Substitutions in a nanobody designed against CsgE

The target was curli production assembly/transport component CsgE from Flavobacterium.

Target sequence: MRGIITDDTKTKMGKDFYDRYYYKYNDIGINADKIVTIGEEYSFARNTAITVSIDNEVIYEFLARPDDEFLDAVAEESVNATFTYLKEKEKERKYFTQY

Starting nanobody, numbered sequentially along the chain: EVQLLESGGGEVQPGGSLRLSCAASGFTLSSYVTSWYRQAPGKQREWVSTIFVTGSISYAESVKGRFTISRDNAKNTLYLQMSSLRAEDTAVYYCAAKDLSEGPVNIRYLSDGAYWGQGTLVTVKP

Structure prediction before any mutation:
């Protein structure tokens, strides 16, 4: 693992998502010096929302559910979103540093 | 009936400012992930900014520092304050809202189940 994935979750479901995200993140071999944070907020309409943030910018958000199939799907989708975000940031950096 | 209605578009000189509004009816905006997108003629739709259900705000790099997204819960209205406008900001601007109970939100990809307004045109004169 080359990056840092911070676990700021508060519930068992949040921790379960973090574990799935962590495993899939390492599986695809992302090599970035960015900080990923898995966050969880109580209270919104009696549910918890889980967020994936990269260097404090939220890129993915969902309502936690105690459903293995759902948790696995959102973990996979959010890791792919992380990969896409990092690629887009690399392209944007090149645009702004050229000329 | 769920509706999003954008307003505030128009013509402006480079360096100028505009404030876009998106009035929501049939649902409470603060319970939704709310976003602005834009589409220039002949281009793909581009994400601009989002307020998440958690209250977190994200901006596209191309508008960071120049645009400010906000929400007035009493008026059930989403805003985009645009300043330092440039020719490349010329586009139709759309507001969108997604209920997290309908599925997750990825700020880079429009998912199914989002509600969309009809758009408001912003033109930055040469």
């Amino acid at each position: 693992m080359r990056g840092i994935i911070t676990d700021d979750t508060k519930t068992k479901m949040g921790k379960d998502f973090y574990d799935r995200y962590y495993y899939k993140y390492n599986d695809i071999g992302i090599n970035a010096d960015k900080i990923v944070t898995i966050g969880e907020e109580y209270s919104f309409a009696r549910n918890t929302a889980i967020t994936v943030s990269i260097d404090n910018e939220v890129i993915y958000e969902f309502l936690a559910r105690p459903d293995d199939e759902f948790l696995d799907a959102v973990a996979e989708e959010s890791v792919n979103a992380t990969f896409t975000y990092l690629k887009e940031k690399e392209k944007e950096r090149k645009y702004f540093t050229q000329y | 009936e769920v509706q999003l209605l954008e307003s505030g578009g128009g013509e402006v000189q480079p360096g100028g400012s505009l404030r876009l509004s998106c009035a929501a009816s049939g649902f409470t905006l603060s319970s939704y992930v709310t976003s602005w997108y834009r589409q220039a003629p002949g281009k793909q739709r581009e994400w601009v900014s989002t307020i998440f259900v958690t209250g977190s705000i994200s901006y596209a790099e191309s508008v960071k520092g120049r645009f400010t997204i906000s929400r007035d819960n009493a008026k059930n209205t989403l805003y985009l304050q645009m300043s330092s406008l440039r020719a490349e900001d010329t586009a139709v601007y759309y507001c969108a809202a997604k209920d997290l109970s309908e599925g997750p939100v990825n700020i880079r990809y429009l998912s199914d189940g989002a509600y969309w307004g009809q758009g408001t045109l912003v033109t930055v004169k040469p």

All structures and binding outcomes described here were predicted by computation, and none was measured.

Trial 1 introduced V53T in CDR2, which was predicted to strengthen binding. The binder's Val53 had rested against target Phe44 and made a backbone hydrogen bond to target Glu61. Threonine, similar in shape but carrying a hydroxyl, gave up the Phe44 contact and added a side-chain hydrogen bond to Glu61, while binder Thr54 lost its own. Position 53 may be the better place from which to engage that carboxylate. The variant became the current lead.

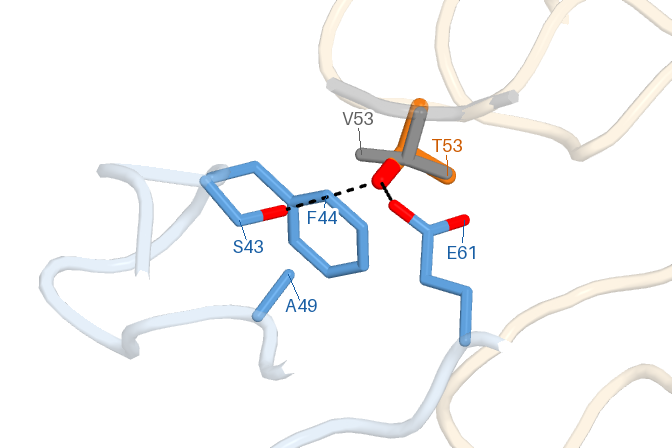
V53T with target Ser43, Phe44, Ala49 and Glu61, showing the old side chain in gray, the new one in orange and target residues in blue. Each close-up shows one of several predicted models, with close polar atoms joined by dashes; some don't hold up in repeat predictions, and the text doesn't count them.

In trial 2, F52H in CDR2 was computed to be unfavorable. Phe52 had lain against target Val58 and Glu61. Histidine kept the former contact and hydrogen-bonded to Glu61, but binder Ser58 and Tyr59 lost their hydrogen bonds to the target strand at Val58 and Glu57. The more polar ring may have unsettled the neighboring part of CDR2.

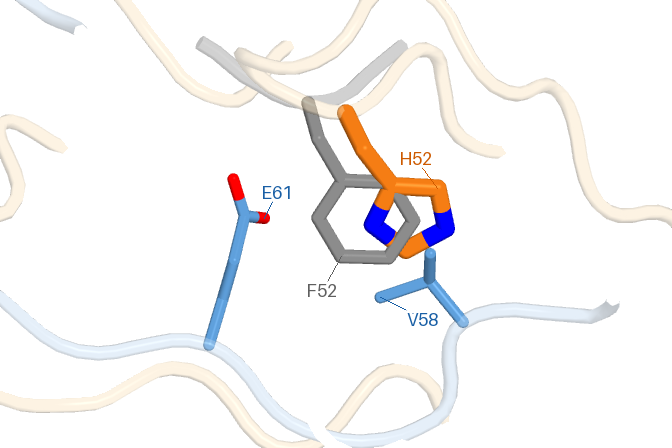
F52H beside target Val58 and Glu61.

Trial 3, S58Y in CDR2, gave a far poorer predicted binder. Ser58 had touched target Glu57 and hydrogen-bonded to the backbone of target Val58. The tyrosine variant could not be placed reliably on the target, so a poor fit of the ring was only a possible explanation.

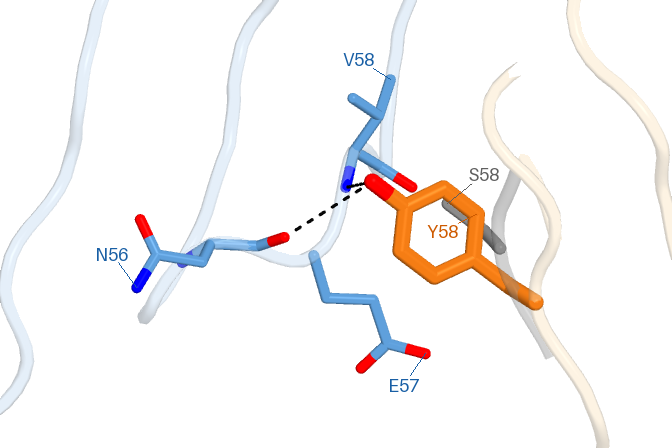
S58Y with target Asn56, Glu57 and Val58.

The CDR3 substitution N106M, in trial 4, was predicted to be neutral and was not kept. Methionine preserved asparagine's contact with target Tyr60 and also reached Glu77 and Ala81 on a target helix, but the broader contact brought no evident advantage.

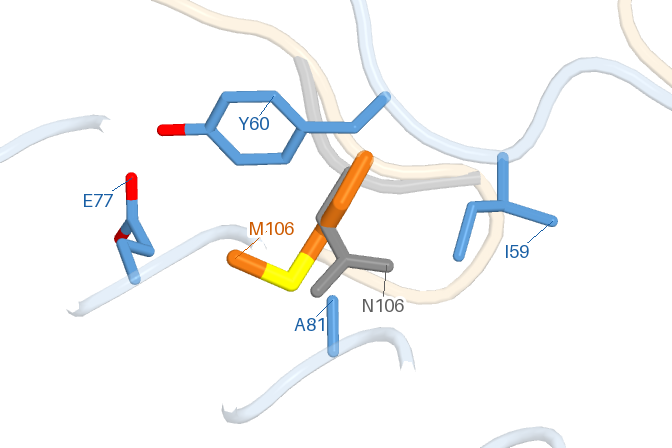
N106M among target Ile59, Tyr60, Glu77 and Ala81.

Trial 5 tested S58E, which came out level in the prediction. Like serine, glutamate hydrogen-bonded to the target Val58 backbone, although it placed a negative charge near target Glu57. Binder Arg108 gained a salt bridge to Glu57, while binder Tyr59 lost its backbone hydrogen bond there. Gains and losses may have cancelled, and serine was retained.

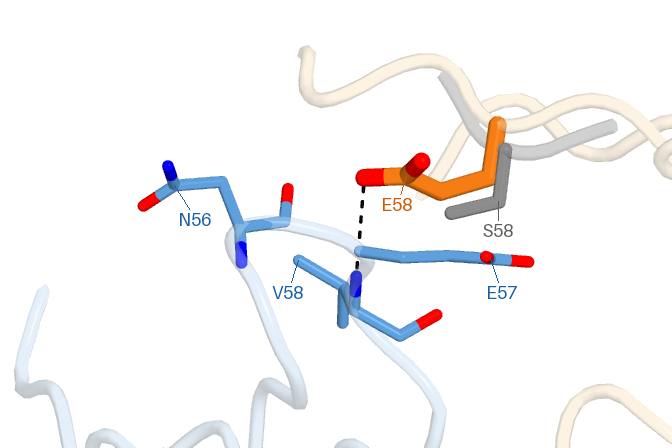
S58E near target Asn56, Glu57 and Val58.

In trial 6, L100R in CDR3 was predicted to weaken binding greatly. Leu100 had nestled against the target strand at Glu61, Phe62 and Leu63. No dependable complex emerged with arginine, perhaps because a long, charged side chain suited this partly hydrophobic patch poorly.

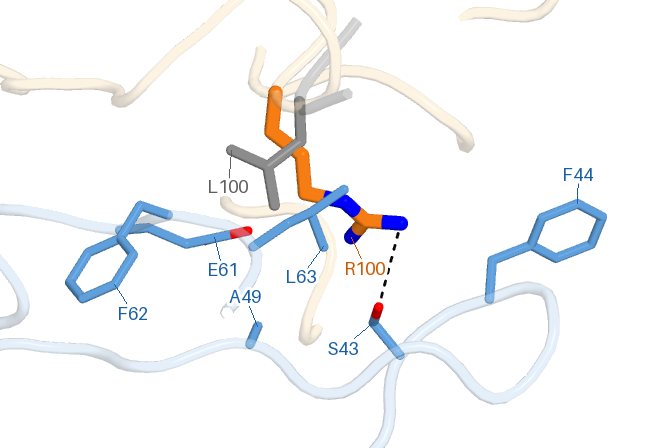
L100R with target residues including Glu61, Phe62 and Leu63.

S58R, in trial 7, was computed to be strongly unfavorable. Arginine might have been expected to pair with target Glu57, which serine had touched, but the binding geometry was too uncertain for contacts to explain the result.

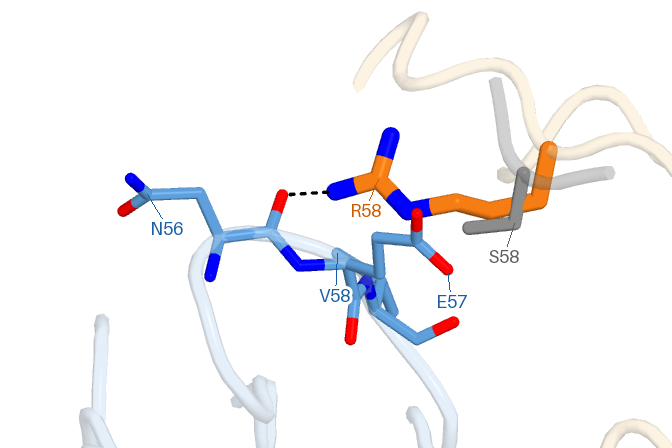
S58R alongside target Asn56, Glu57 and Val58.

Trial 8 made the CDR2 substitution T54I, which was predicted to be beneficial. In the current lead, Thr54 had contacted only target Glu41. Isoleucine kept that contact, reached target Thr51 and made a backbone hydrogen bond to target Glu61. With the threonine hydroxyl no longer bonded to the target, a larger nonpolar group probably covered this strand surface better. T54I was carried forward with V53T.

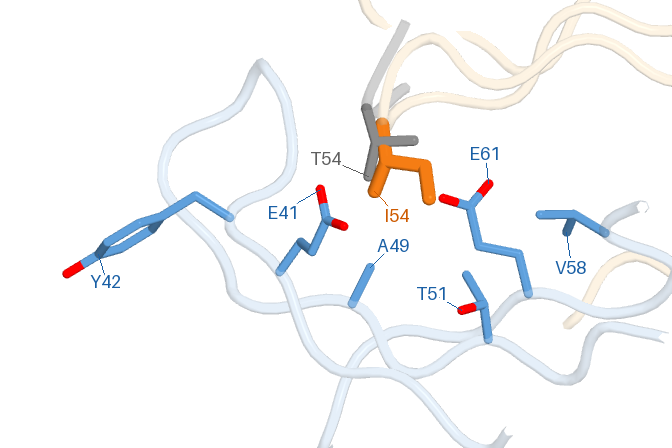
T54I with target residues including Glu41, Thr51 and Glu61.

In trial 9, S31T in CDR1 left predicted binding essentially unchanged. Ser31 had only grazed target Phe44, whereas threonine, with its extra methyl group, settled against it. This contact apparently mattered little, and the substitution was not adopted.

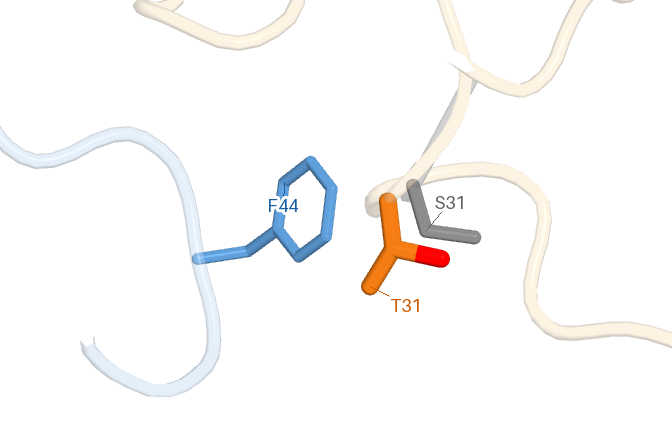
S31T next to target Phe44.

Trial 10, P104Q in CDR3, was predicted to be neutral. Pro104 had sat against target Tyr60, Phe62 and Val74. Glutamine kept both aromatic contacts and exchanged Val74 for a hydrogen bond to target Glu77, while binder Ile54 lost touch with target Thr51. The polar gain may have offset the lost packing, and proline stayed.

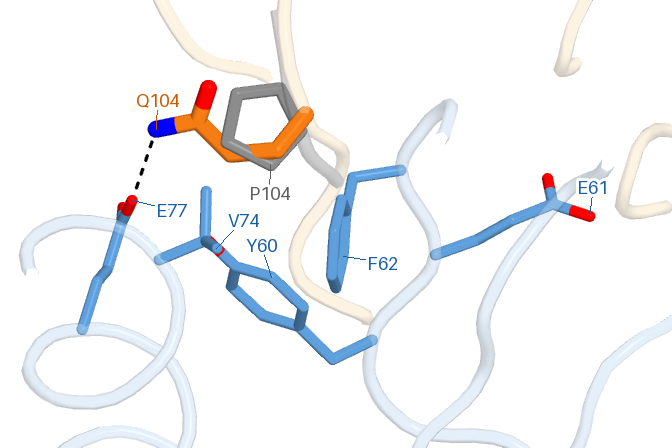
P104Q among target Tyr60, Glu61, Phe62, Val74 and Glu77.

Trial 11 applied F52H to the current lead, now carrying Ile54, and the variant came out far behind in the prediction. Histidine retained phenylalanine's contacts with target Val58 and Glu61 and added a hydrogen bond to the latter. However, binder Ile54 lost its backbone hydrogen bond to that glutamate, and binder Ser58 again lost its bond to the Val58 backbone.

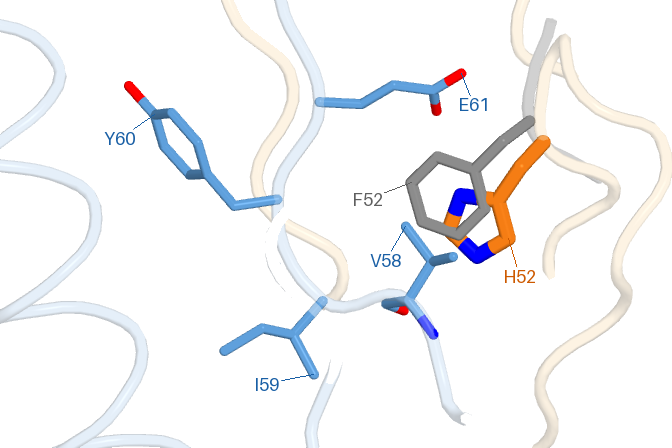
F52H with target Val58, Ile59, Tyr60 and Glu61.

In trial 12, F52Q was predicted to be severely deleterious. Glutamine still touched target Val58 but replaced packing against target Glu61 with a hydrogen bond. Binder Ile54 lost both its backbone bond to Glu61 and its contact with target Thr51. Together with the histidine variants, this suggested that the nonpolar phenyl ring helped seat the rest of CDR2.

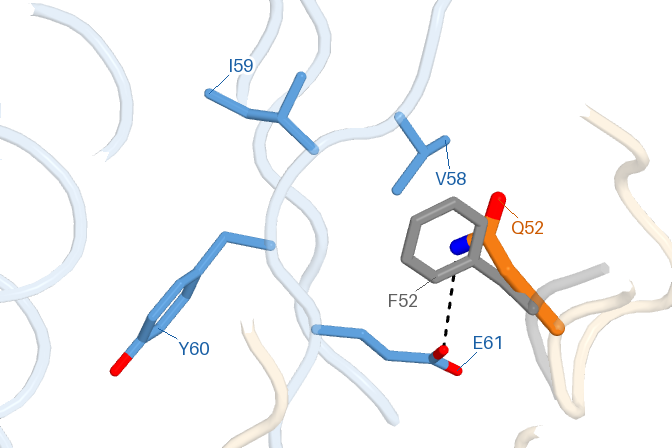
F52Q beside target Val58, Ile59, Tyr60 and Glu61.

L100N, in trial 13, yielded a poorer predicted binder. Asparagine hydrogen-bonded to target Glu61 but gave up leucine's packing along target Glu61, Phe62 and Leu63. As with arginine, the outcome was consistent with a preference for a hydrophobic side chain here.

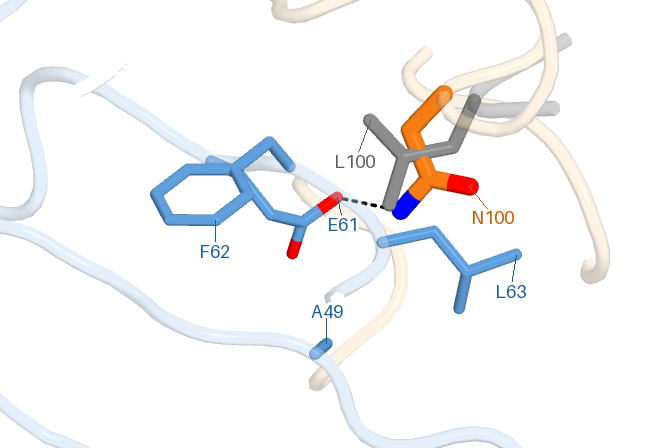
L100N with target Ala49, Glu61, Phe62 and Leu63.

Trial 14 introduced R108Y in CDR3, which was computed to be favorable. Arg108 had leaned on target Tyr85, whereas tyrosine spread across Ala81, Thr84 and Tyr85 of the same helix. Binder Asn106 also gained a hydrogen bond to target Glu77, although binder Pro104 lost contact with target Phe62. The flat, uncharged ring probably matched this helical face better, and the variant became the current lead.

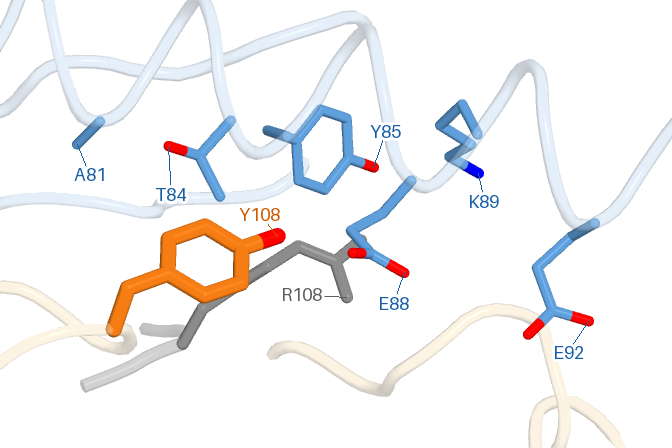
R108Y with target residues including Ala81, Thr84 and Tyr85.

Trial 15 repeated S31T in this background, where it was predicted to be neutral. Serine had no persistent target contact, and threonine again met target Phe44 without apparent benefit. The current lead was unchanged.

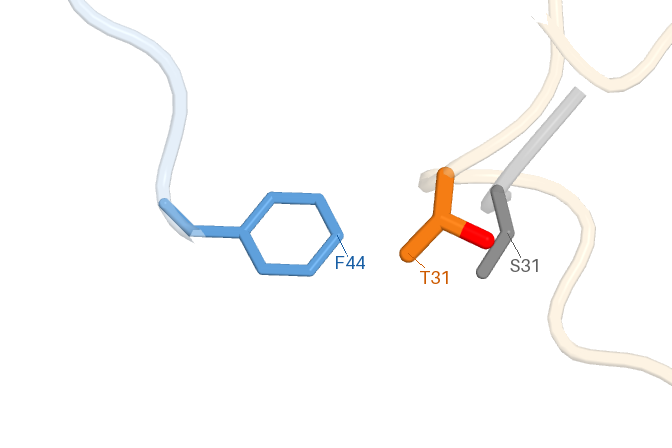
S31T and target Phe44.

In trial 16, N106P was predicted to weaken binding. Proline stayed against target Tyr60 but could not supply asparagine's hydrogen bond to target Glu77, and binder Tyr108 traded its contact with target Ala81 for one with Glu88. Because methionine had been tolerated in an earlier background, proline's constrained backbone may have mattered as much as the missing bond.

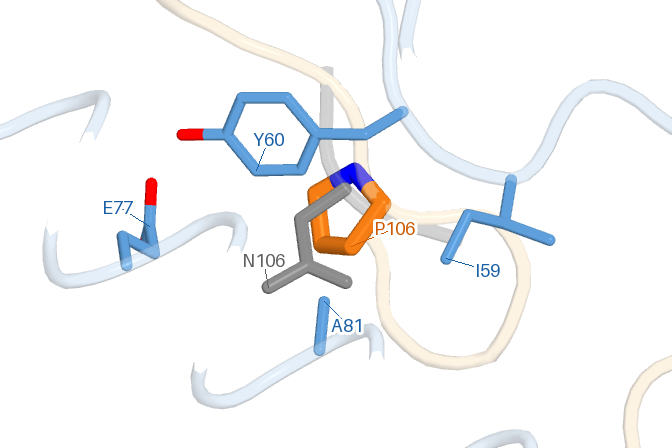
N106P near target Ile59, Tyr60, Glu77 and Ala81.

Trial 17 tested S58K, which came out far behind in the prediction. Lysine formed a salt bridge with target Glu57 but lost serine's hydrogen bond to the target Val58 backbone. The bonds from binder Tyr59 to Glu57 and from binder Asn106 to target Glu77 also disappeared. Since glutamate had kept the Val58 bond and was tolerated, that bond appeared more important than complementary charge.

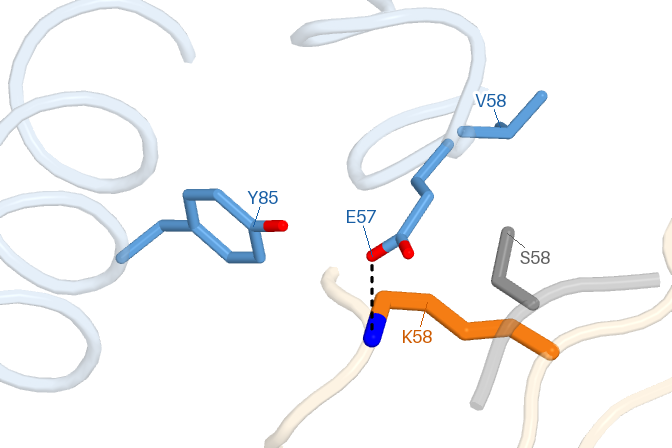
S58K with target Glu57, Val58 and Tyr85.

The best design in the series carried V53T/T54I/R108Y. It was a far better predicted binder than the starting nanobody, and its interface was modelled with confidence.

Final sequence: EVQLLESGGGEVQPGGSLRLSCAASGFTLSSYVTSWYRQAPGKQREWVSTIFTIGSISYAESVKGRFTISRDNAKNTLYLQMSSLRAEDTAVYYCAAKDLSEGPVNIYYLSDGAYWGQGTLVTVKP

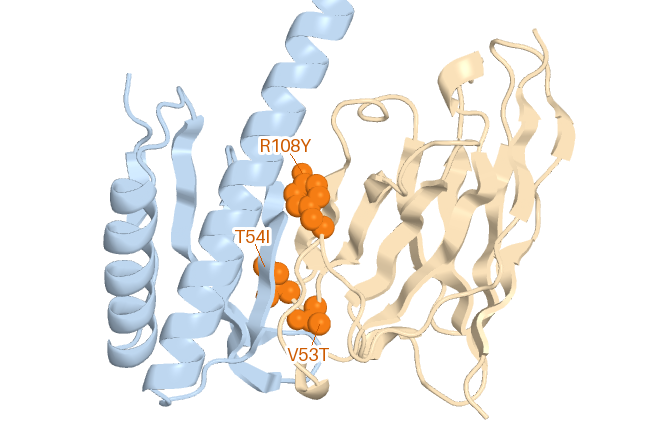
The whole final complex, with the target in pale blue, the binder in pale orange and the side chains changed by V53T/T54I/R108Y as orange spheres.

Overall, the predictions favored a binder that gripped the target strand from Glu57 to Leu63 with both CDR2 and CDR3. In CDR2, they favored phenylalanine at 52, a small hydrogen-bond donor at 53 facing target Glu61, a branched hydrophobic residue at 54, and a residue at 58 that kept the bond to the target Val58 backbone. In CDR3, where Val105 and Ile107 paired backbone to backbone with target Glu61 and Ile59, they favored leucine at 100 and an aromatic ring at 108 against the target helix. Binder positions 31, 104 and 106 accepted some change without gain. The substitutions to avoid were polar residues at 52 or 100, tyrosine or a positive charge at 58, and proline at 106. A new hydrogen bond or salt bridge did not improve predicted binding when it cost existing hydrogen bonds involving the backbone.